# A nanobody against a Wallbacteria nucleotidyltransferase domain protein

The target is a polymerase beta nucleotidyltransferase domain-containing protein from Candidatus Wallbacteria, possibly just one domain of it. The binder is a 120-residue nanobody, numbered sequentially rather than by an antibody scheme.

Target sequence: MLSDSDRQVIIKCAKKYNVAMVILFGSAREVSDANDIDIGVKGLAPEHFFEFGWESCRDLSRPVDVIDLDDNCLFSRLAEKDGEVIYG

Starting design: QVQLVESGGGLVQAGGSLRLSCAASGSISSIYGMGWYRQAPGKQREVVATSDIYGTTDYADSVKGRFTISRDNDKNTVDLQMNNLKPEDTADYYCRAFIPRSRRILSEYWGQGTQVTVSS

Predicted starting complex, target first:
């Protein structure tokens, strides 16, 4: 799981870019030693997606992928099923 | 597939210089950002320097004024010029790249690292 400090980095970025919601999901929630965490975002202007992803991830202590959930129904279903809302 | 390969590490005396290089290869349409990270024995990984696609750079306070990151977007390379090296700069240095997998997914990749040892 992401640390409290990693979570705060993501939340700070979400506020800066006026993101509506951030959801953590992926296999990391089911495995004690998970290596993959997905950061799902909703309500982010598409032109800012890579900037958001770069800024939120470059200083995190764990590897993550960043996924725009507004236009990806498979990942949206995975996030809704097992995700943890950390902002919004 | 994407592969990152670091080079340029080695043994150097304090006050000396080294230049690290990282080349990204494989199925790459673009690289949004690249950076150098380091991990000393018994310590946590830390960011050293980053550069995004627009050329915006950021440095750890401990290396500011001594290290310079540079990118070549045409060659998909990132270099780290390390001057005035100190024993505390001794670490494994890792290259990291952030690569769009689609318009909606940004993924990260790591190199295997190159060792830098600074003797006093």
């Amino acid at each position: 799981m992401l640390s409290d400090s990693d979570r705060q980095v993501i939340i700070k970025c979400a506020k800066k870019y006026n993101v509506a919601m951030v959801i953590l999901f992926g296999s990391a929630r089911e495995v004690s030693d998970a290596n993959d965490i997905d950061i799902g975002v909703k309500g982010l202007a598409p032109e800012h997606f890579f900037e958001f992803g770069w800024e939120s991830c470059r200083d995190l202590s764990r590897p993550v992928d960043v996924i725009d959930l507004d236009d990806n129904c498979l990942f949206s279903r995975l996030a809704e099923k097992d995700g943890e809302v950390i902002y919004g | 597939q994407v592969q990152l390969v670091e080079s340029g590490g080695g043994l150097v005396q304090a006050g000396g210089s080294l230049r690290l290089s990282c080349a990204a290869s494989g199925s790459i349409s673009s690289i949004y950002g690249m950076g150098w990270y380091r991990q000393a024995p018994g310590k946590q990984r830390e960011v050293v320097a980053t550069s995004d696609i627009y050329g915006t750079t950021d440095y750890a306070d401990s290396v500011k004024g001594r290290f310079t990151i540079s990118r070549d977007n045409d060659k998909n390379t990132v270099d780290l010029q390390m001057n005035n090296l100190k024993p505390e700069d001794t670490a494994d240095y890792y290259c990291r790249a952030f690569i769009p997998r689609s318009r909606r997914i940004l993924s990260e990749y790591w190199g295997q690292g190159t060792q830098v040892t600074v003797s006093s």

All structures and binding changes here are computed, and none has been confirmed by measurement.

The starting design sits across a helix and a strand of the target. On the helix, binder Y32, T50, D52 and F98 gather around target W54, P100 rests on target F50, and framework Y37 hydrogen-bonds to the backbone of target R58. CDR3 runs along the strand, where binder R104 and L106 pair backbone to backbone with target D68 and V66.

## 1. Y32N

The CDR1 mutation Y32N decreases predicted affinity. The tyrosine lies against target F50, E51 and W54, whereas asparagine reaches only F50. A small polar amide is probably a poor substitute for a ring on this aromatic surface, so the starting design stays.

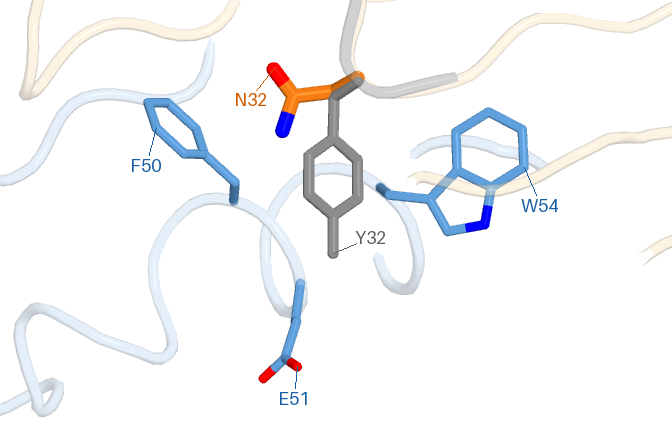
Binder Y32N beside target F50, E51 and W54, with the old side chain gray, the new one orange and target residues blue. Throughout, dashed lines are the polar contacts of just the one model drawn; the text goes by what most predictions agree on, which may be fewer bonds.

## 2. T50S and L106Y

Together, T50S in CDR2 and L106Y in CDR3 are predicted to be harmful. Binder T50 normally touches target W54, and L106 sits on target F50 and G53. The mutant has no reliable docked structure, and the two mutations cannot be judged separately. Neither is kept.

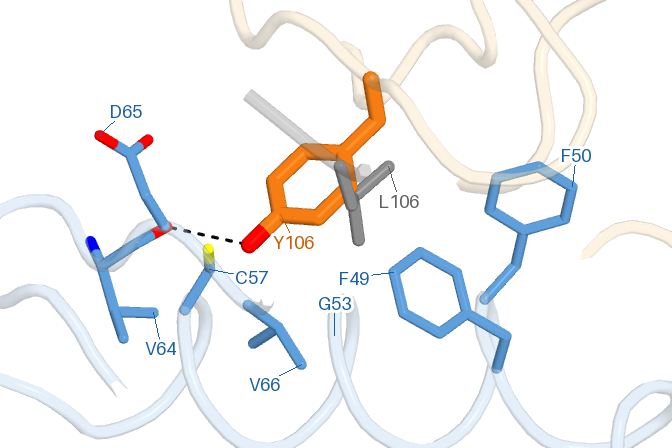
Binder L106Y with target F49, F50, G53, C57 and V66.

## 3. P100A

With P100A in CDR3, predicted affinity decreases. Proline lies against target F50, and the alanine mutant cannot be placed with confidence. Proline also restrains the backbone, so it may shape the loop as well as supply a contact. It stays.

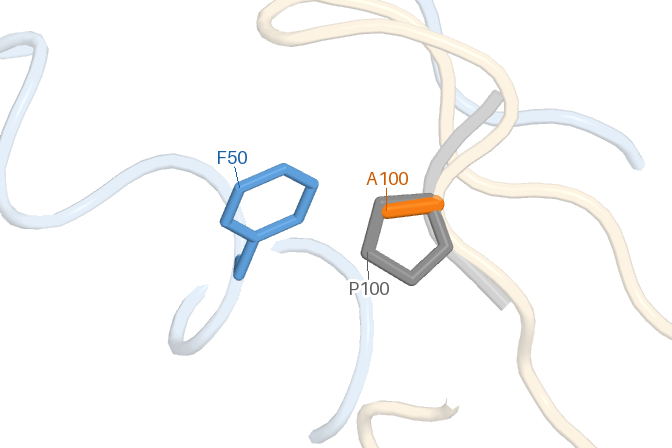
Binder P100A next to target F50.

## 4. R103E

R103E, a charge reversal in CDR3, increases predicted affinity. Arginine and glutamate both only graze target F49 and F50, so the contacts do not explain the gain. One possibility is less repulsion among the loop's own arginines. This mutant becomes the best design so far.

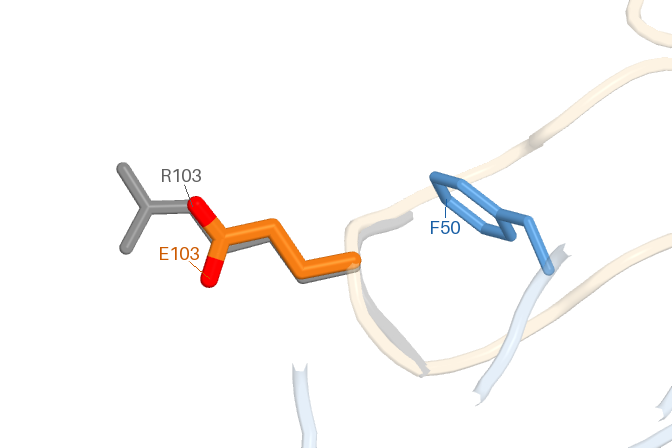
Binder R103E near target F50.

## 5. S30R

S30R in CDR1 leaves predicted affinity about the same. Serine makes no lasting contact, while arginine reaches target F50. That extra touch apparently adds little, and the mutation is not carried forward.

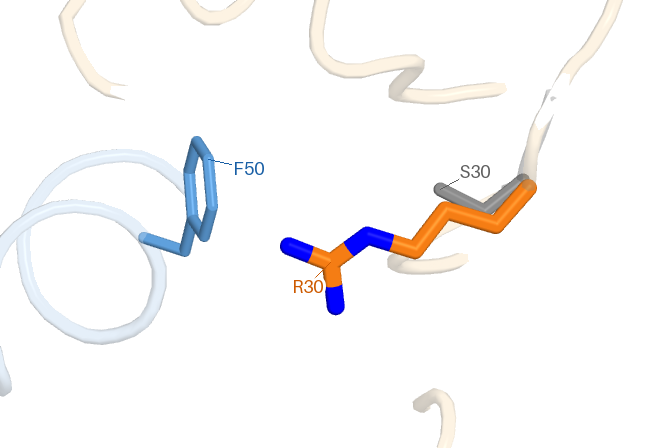
Binder S30R and target F50.

## 6. R96V

R96V, at the base of CDR3, is predicted to be helpful. Arginine hydrogen-bonds to the backbone of target C57 and R58, whereas valine has no persistent contact. Meanwhile, framework R45 gains a hydrogen bond to the backbone of target L60 and settles against S61 and R62. Removing a long, charged side chain may let this edge seat differently. V96 joins E103 in the best design so far.

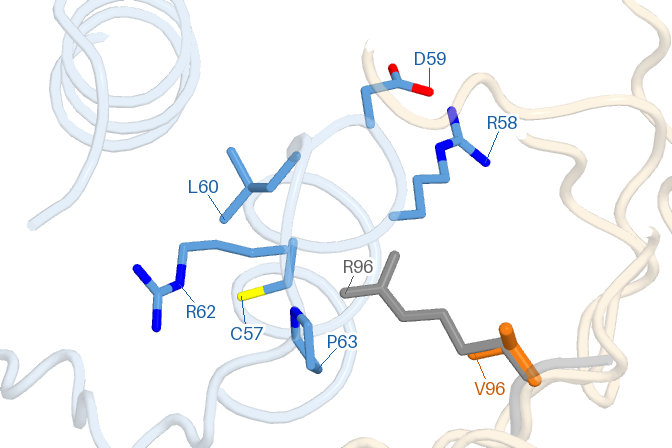
Binder R96V beside target C57, R58, L60 and R62.

## 7. Y32I and E108R

Combining Y32I in CDR1 with E108R in CDR3 sharply decreases predicted affinity. Binder Y32 covers target F50, E51 and W54, while E108 rests on target P63 and hydrogen-bonds with N35, V64 and D65, largely through backbone atoms. No convincing complex emerges for the mutant. The lost ring, the reversed charge near target R62, or both could be responsible, and both mutations are dropped.

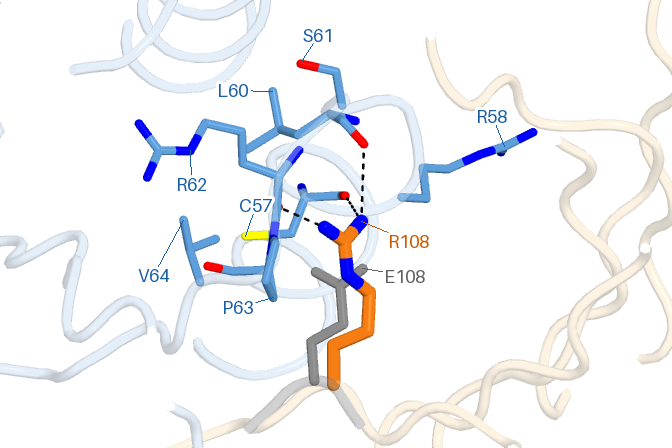
Binder E108R with target R58, R62, P63 and V64.

## 8. L106F and E108D

With L106F and E108D, both in CDR3, predicted affinity increases. Leucine touches target F50 and G53, and phenylalanine extends this to F49, W54 and C57 while keeping the backbone pairing with V66. Because target G53 has no side chain, it plausibly leaves room for a flat ring.

The shorter aspartate retains contacts with target N35, P63 and V64 but gives up the bond to D65 and the backbone pairing with V64. Elsewhere, binder R101 gains a salt bridge to target D65, while binder Y32 loses target E51 and binder R45 loses target L60 and S61. The gain belongs to the pair, and both mutations enter the best design so far.

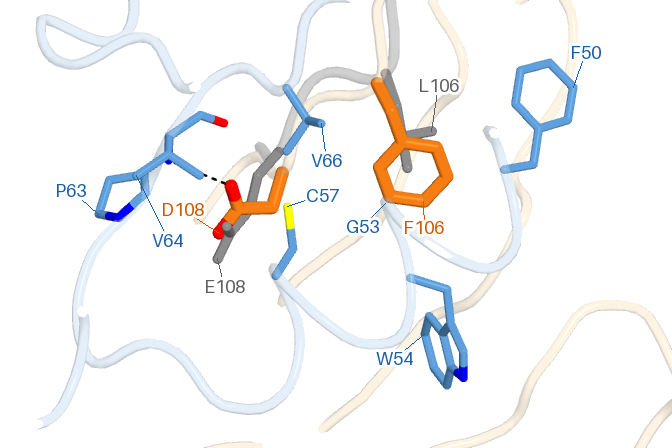
Binder L106F and E108D with target F50, G53, W54, C57, P63 and V66.

## 9. F106I

F106I is predicted to be harmful. Isoleucine keeps the backbone pairing and touches target F49, F50 and V66, but loses G53, W54 and C57. Binder Y32 regains target E51, seemingly too little to compensate. This single mutation suggests that the ring's reach along the helix matters, and F106 stays.

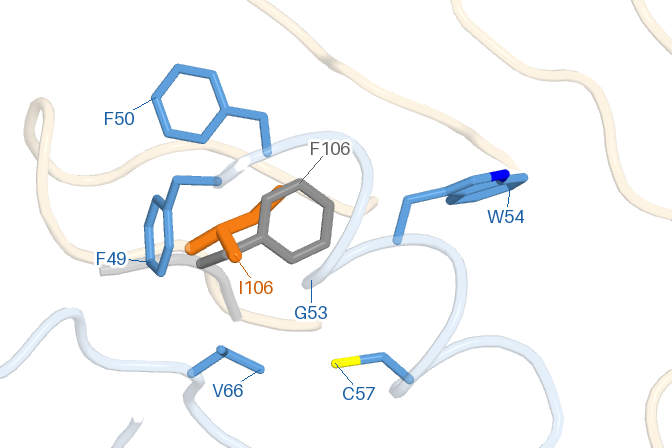
Binder F106I among target F49, F50, G53, W54, C57 and V66.

## 10. F106Y

Predicted affinity decreases steeply with F106Y. Phenylalanine nestles among target F49, F50, G53, W54 and C57, but the tyrosine mutant has no dependable binding position. The only addition is a hydroxyl, which may be too bulky or too polar for this recess. The best design so far is unchanged.

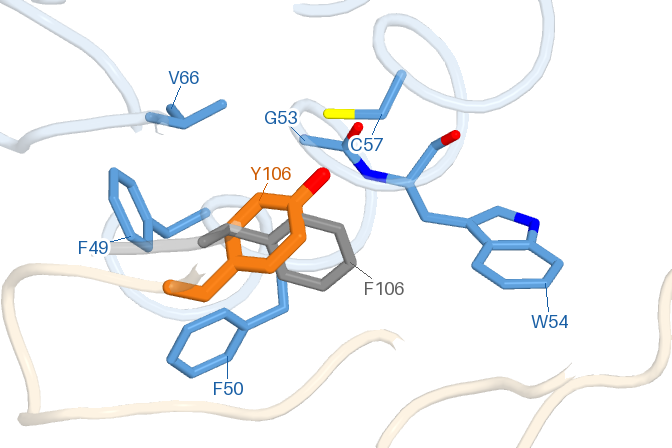
Binder F106Y with target F49, F50, G53, W54, C57 and V66.

## 11. P100E

P100E is predicted to be very harmful and is set aside. Glutamate still touches target F50, and binder R104 even gains contacts with target P46 and F49, so lost contacts do not account for the result. Since alanine also fares poorly here, proline's backbone restraint is a reasonable explanation.

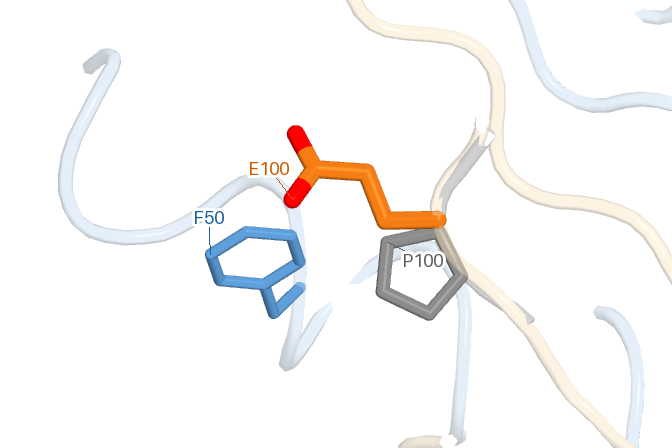
Binder P100E beside target F50.

## 12. S30R and V96R

Adding S30R and reversing the earlier mutation with V96R is predicted to be harmless but no help. Binder R30 finds no stable contact this time, and R96 hydrogen-bonds to the backbone of target C57, L60 and R62. Binder R104 gains a salt bridge to target D71, but I105 loses target I67 and F106 loses target C57.

The gains and losses may cancel, and valine's earlier advantage may depend on the surrounding sequence. The best design so far keeps S30 and V96.

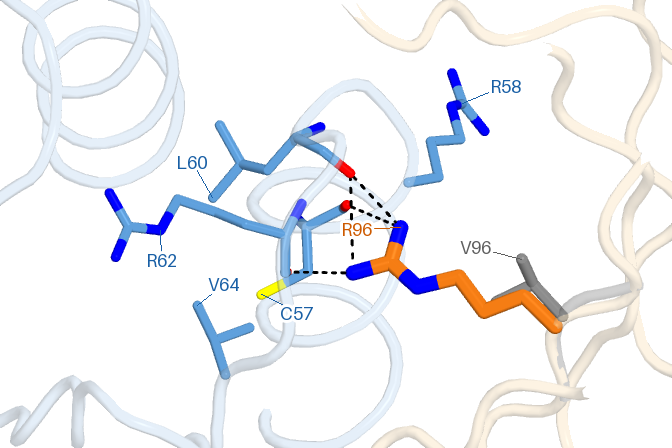
Binder V96R near target C57, R58, L60, R62 and V64.

## 13. E103R and F106L

Reverting both E103R and F106L brings a large decrease in predicted affinity. Binder position 103 remains peripheral, while leucine retreats to target F50 and G53, giving up F49, W54 and C57. The salt bridge from binder R101 to target D65 also disappears, although binder R104 gains one to target D71.

The result fits the separate evidence favoring E103 and F106 without showing how much each contributes. Both are retained.

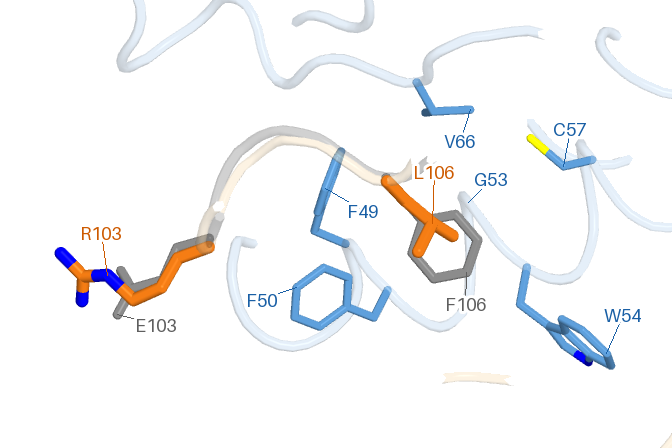
Binder F106L and E103R with target F49, F50, G53, W54, C57 and V66.

## 14. R104F

The CDR3 mutation R104F is predicted to be strongly harmful. Phenylalanine keeps the backbone pairing with target D68, but loses arginine's packing against that residue and its hydrogen bond to the backbone of D70. Neighboring binder I105 also loses target I67. With D68, D70 and D71 clustered here, this part of the target probably suits a positive hydrogen-bond donor better than a nonpolar ring. R104 stays.

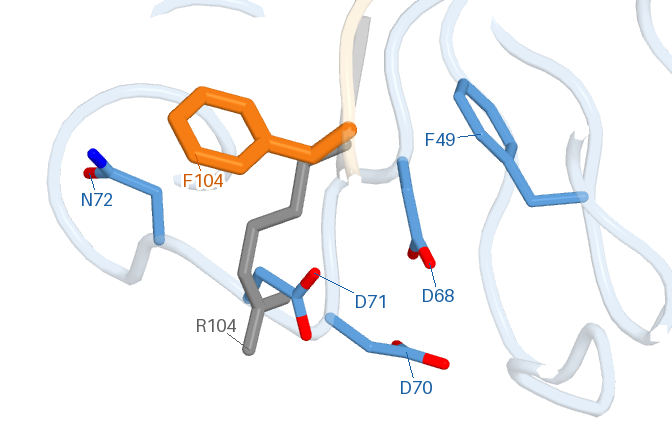
Binder R104F by target D68, D70, D71 and N72.

## 15. T50E and D108L

When T50E and D108L are combined, predicted affinity decreases greatly. Binder T50 normally meets target W54, and D108 contacts target N35, P63 and V64. The mutant's placement is uncertain. Glutamate puts a charge beside the tryptophan, and leucine cannot make aspartate's side-chain hydrogen bond, so either could contribute. Neither is adopted.

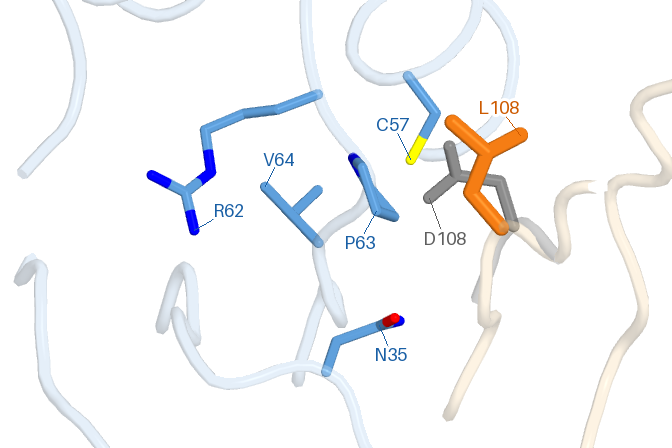
Binder D108L, laid onto the earlier design's pose, with target N35, R62, P63 and V64.

## 16. F106Y and S107D

The CDR3 pair F106Y and S107D is predicted to be severely harmful, and is not kept. Binder F106 normally fills the recess on the helix, and S107 hydrogen-bonds to target D65. The mutant yields no trustworthy complex. Aspartate might repel target D65, but F106Y alone already causes a large predicted loss, so the effect of S107D is unresolved.

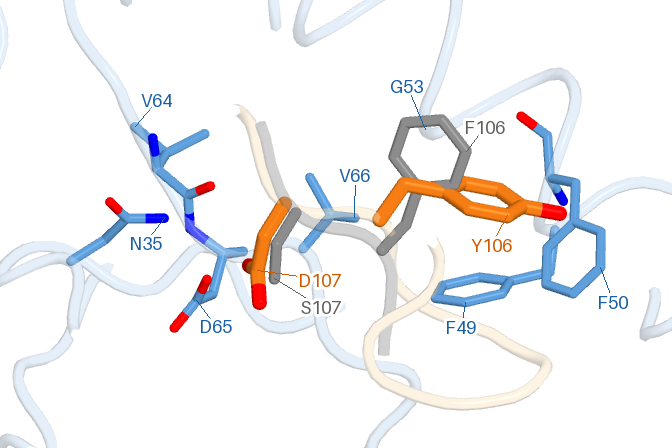
Binder F106Y and S107D, laid onto the earlier design's pose, with target F49, F50, G53, D65 and V66.

## The final design

The best design overall is mutant 8, carrying R96V, R103E, L106F and E108D. Its predicted affinity is far higher than that of the starting design, and its interface is modelled with confidence.

Final sequence: QVQLVESGGGLVQAGGSLRLSCAASGSISSIYGMGWYRQAPGKQREVVATSDIYGTTDYADSVKGRFTISRDNDKNTVDLQMNNLKPEDTADYYCVAFIPRSERIFSDYWGQGTQVTVSS

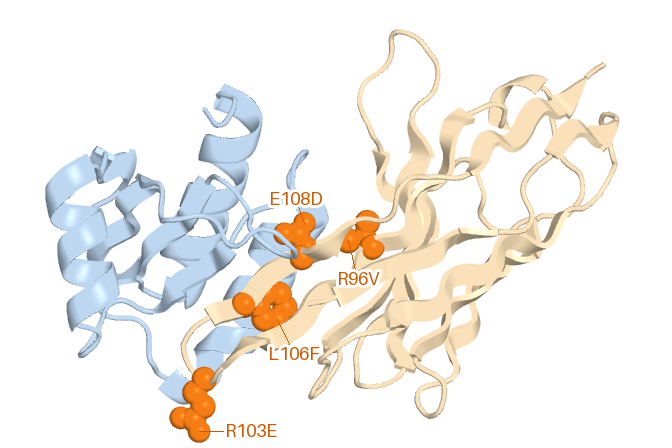
The whole final complex, with the target pale blue, the binder pale orange and side chains that differ from the start as orange spheres.

## What this target wants from a binder

The predictions favor close, largely nonpolar packing on the target helix from F49 to C57. Binder position 106 does best with phenylalanine, since isoleucine and leucine cover less and tyrosine repeatedly fails to dock convincingly. Position 32 prefers tyrosine to asparagine, and position 100 prefers proline to alanine or glutamate. Binder F98, T50 and D52 complete the packing around target W54, though none is tested alone.

Along the target strand, the predictions favor keeping the backbone pairing of binder 104 and 106 with target D68 and V66, with arginine at 104 facing the acidic patch. In the final model, binder I105 covers target I67 and F75, S107 bonds to target D65, and R101 forms salt bridges with target D33 and D65. An acidic residue at binder 108 looks the safer choice, although that evidence comes only from paired mutations.

At the edges, glutamate is favored at binder 103, valine helps at 96 in at least one background, and arginine at 30 adds nothing evident. The clearest things the predictions advise avoiding are a hydroxyl on the ring at 106, loss of the proline at 100, and a nonpolar ring in place of the arginine at 104.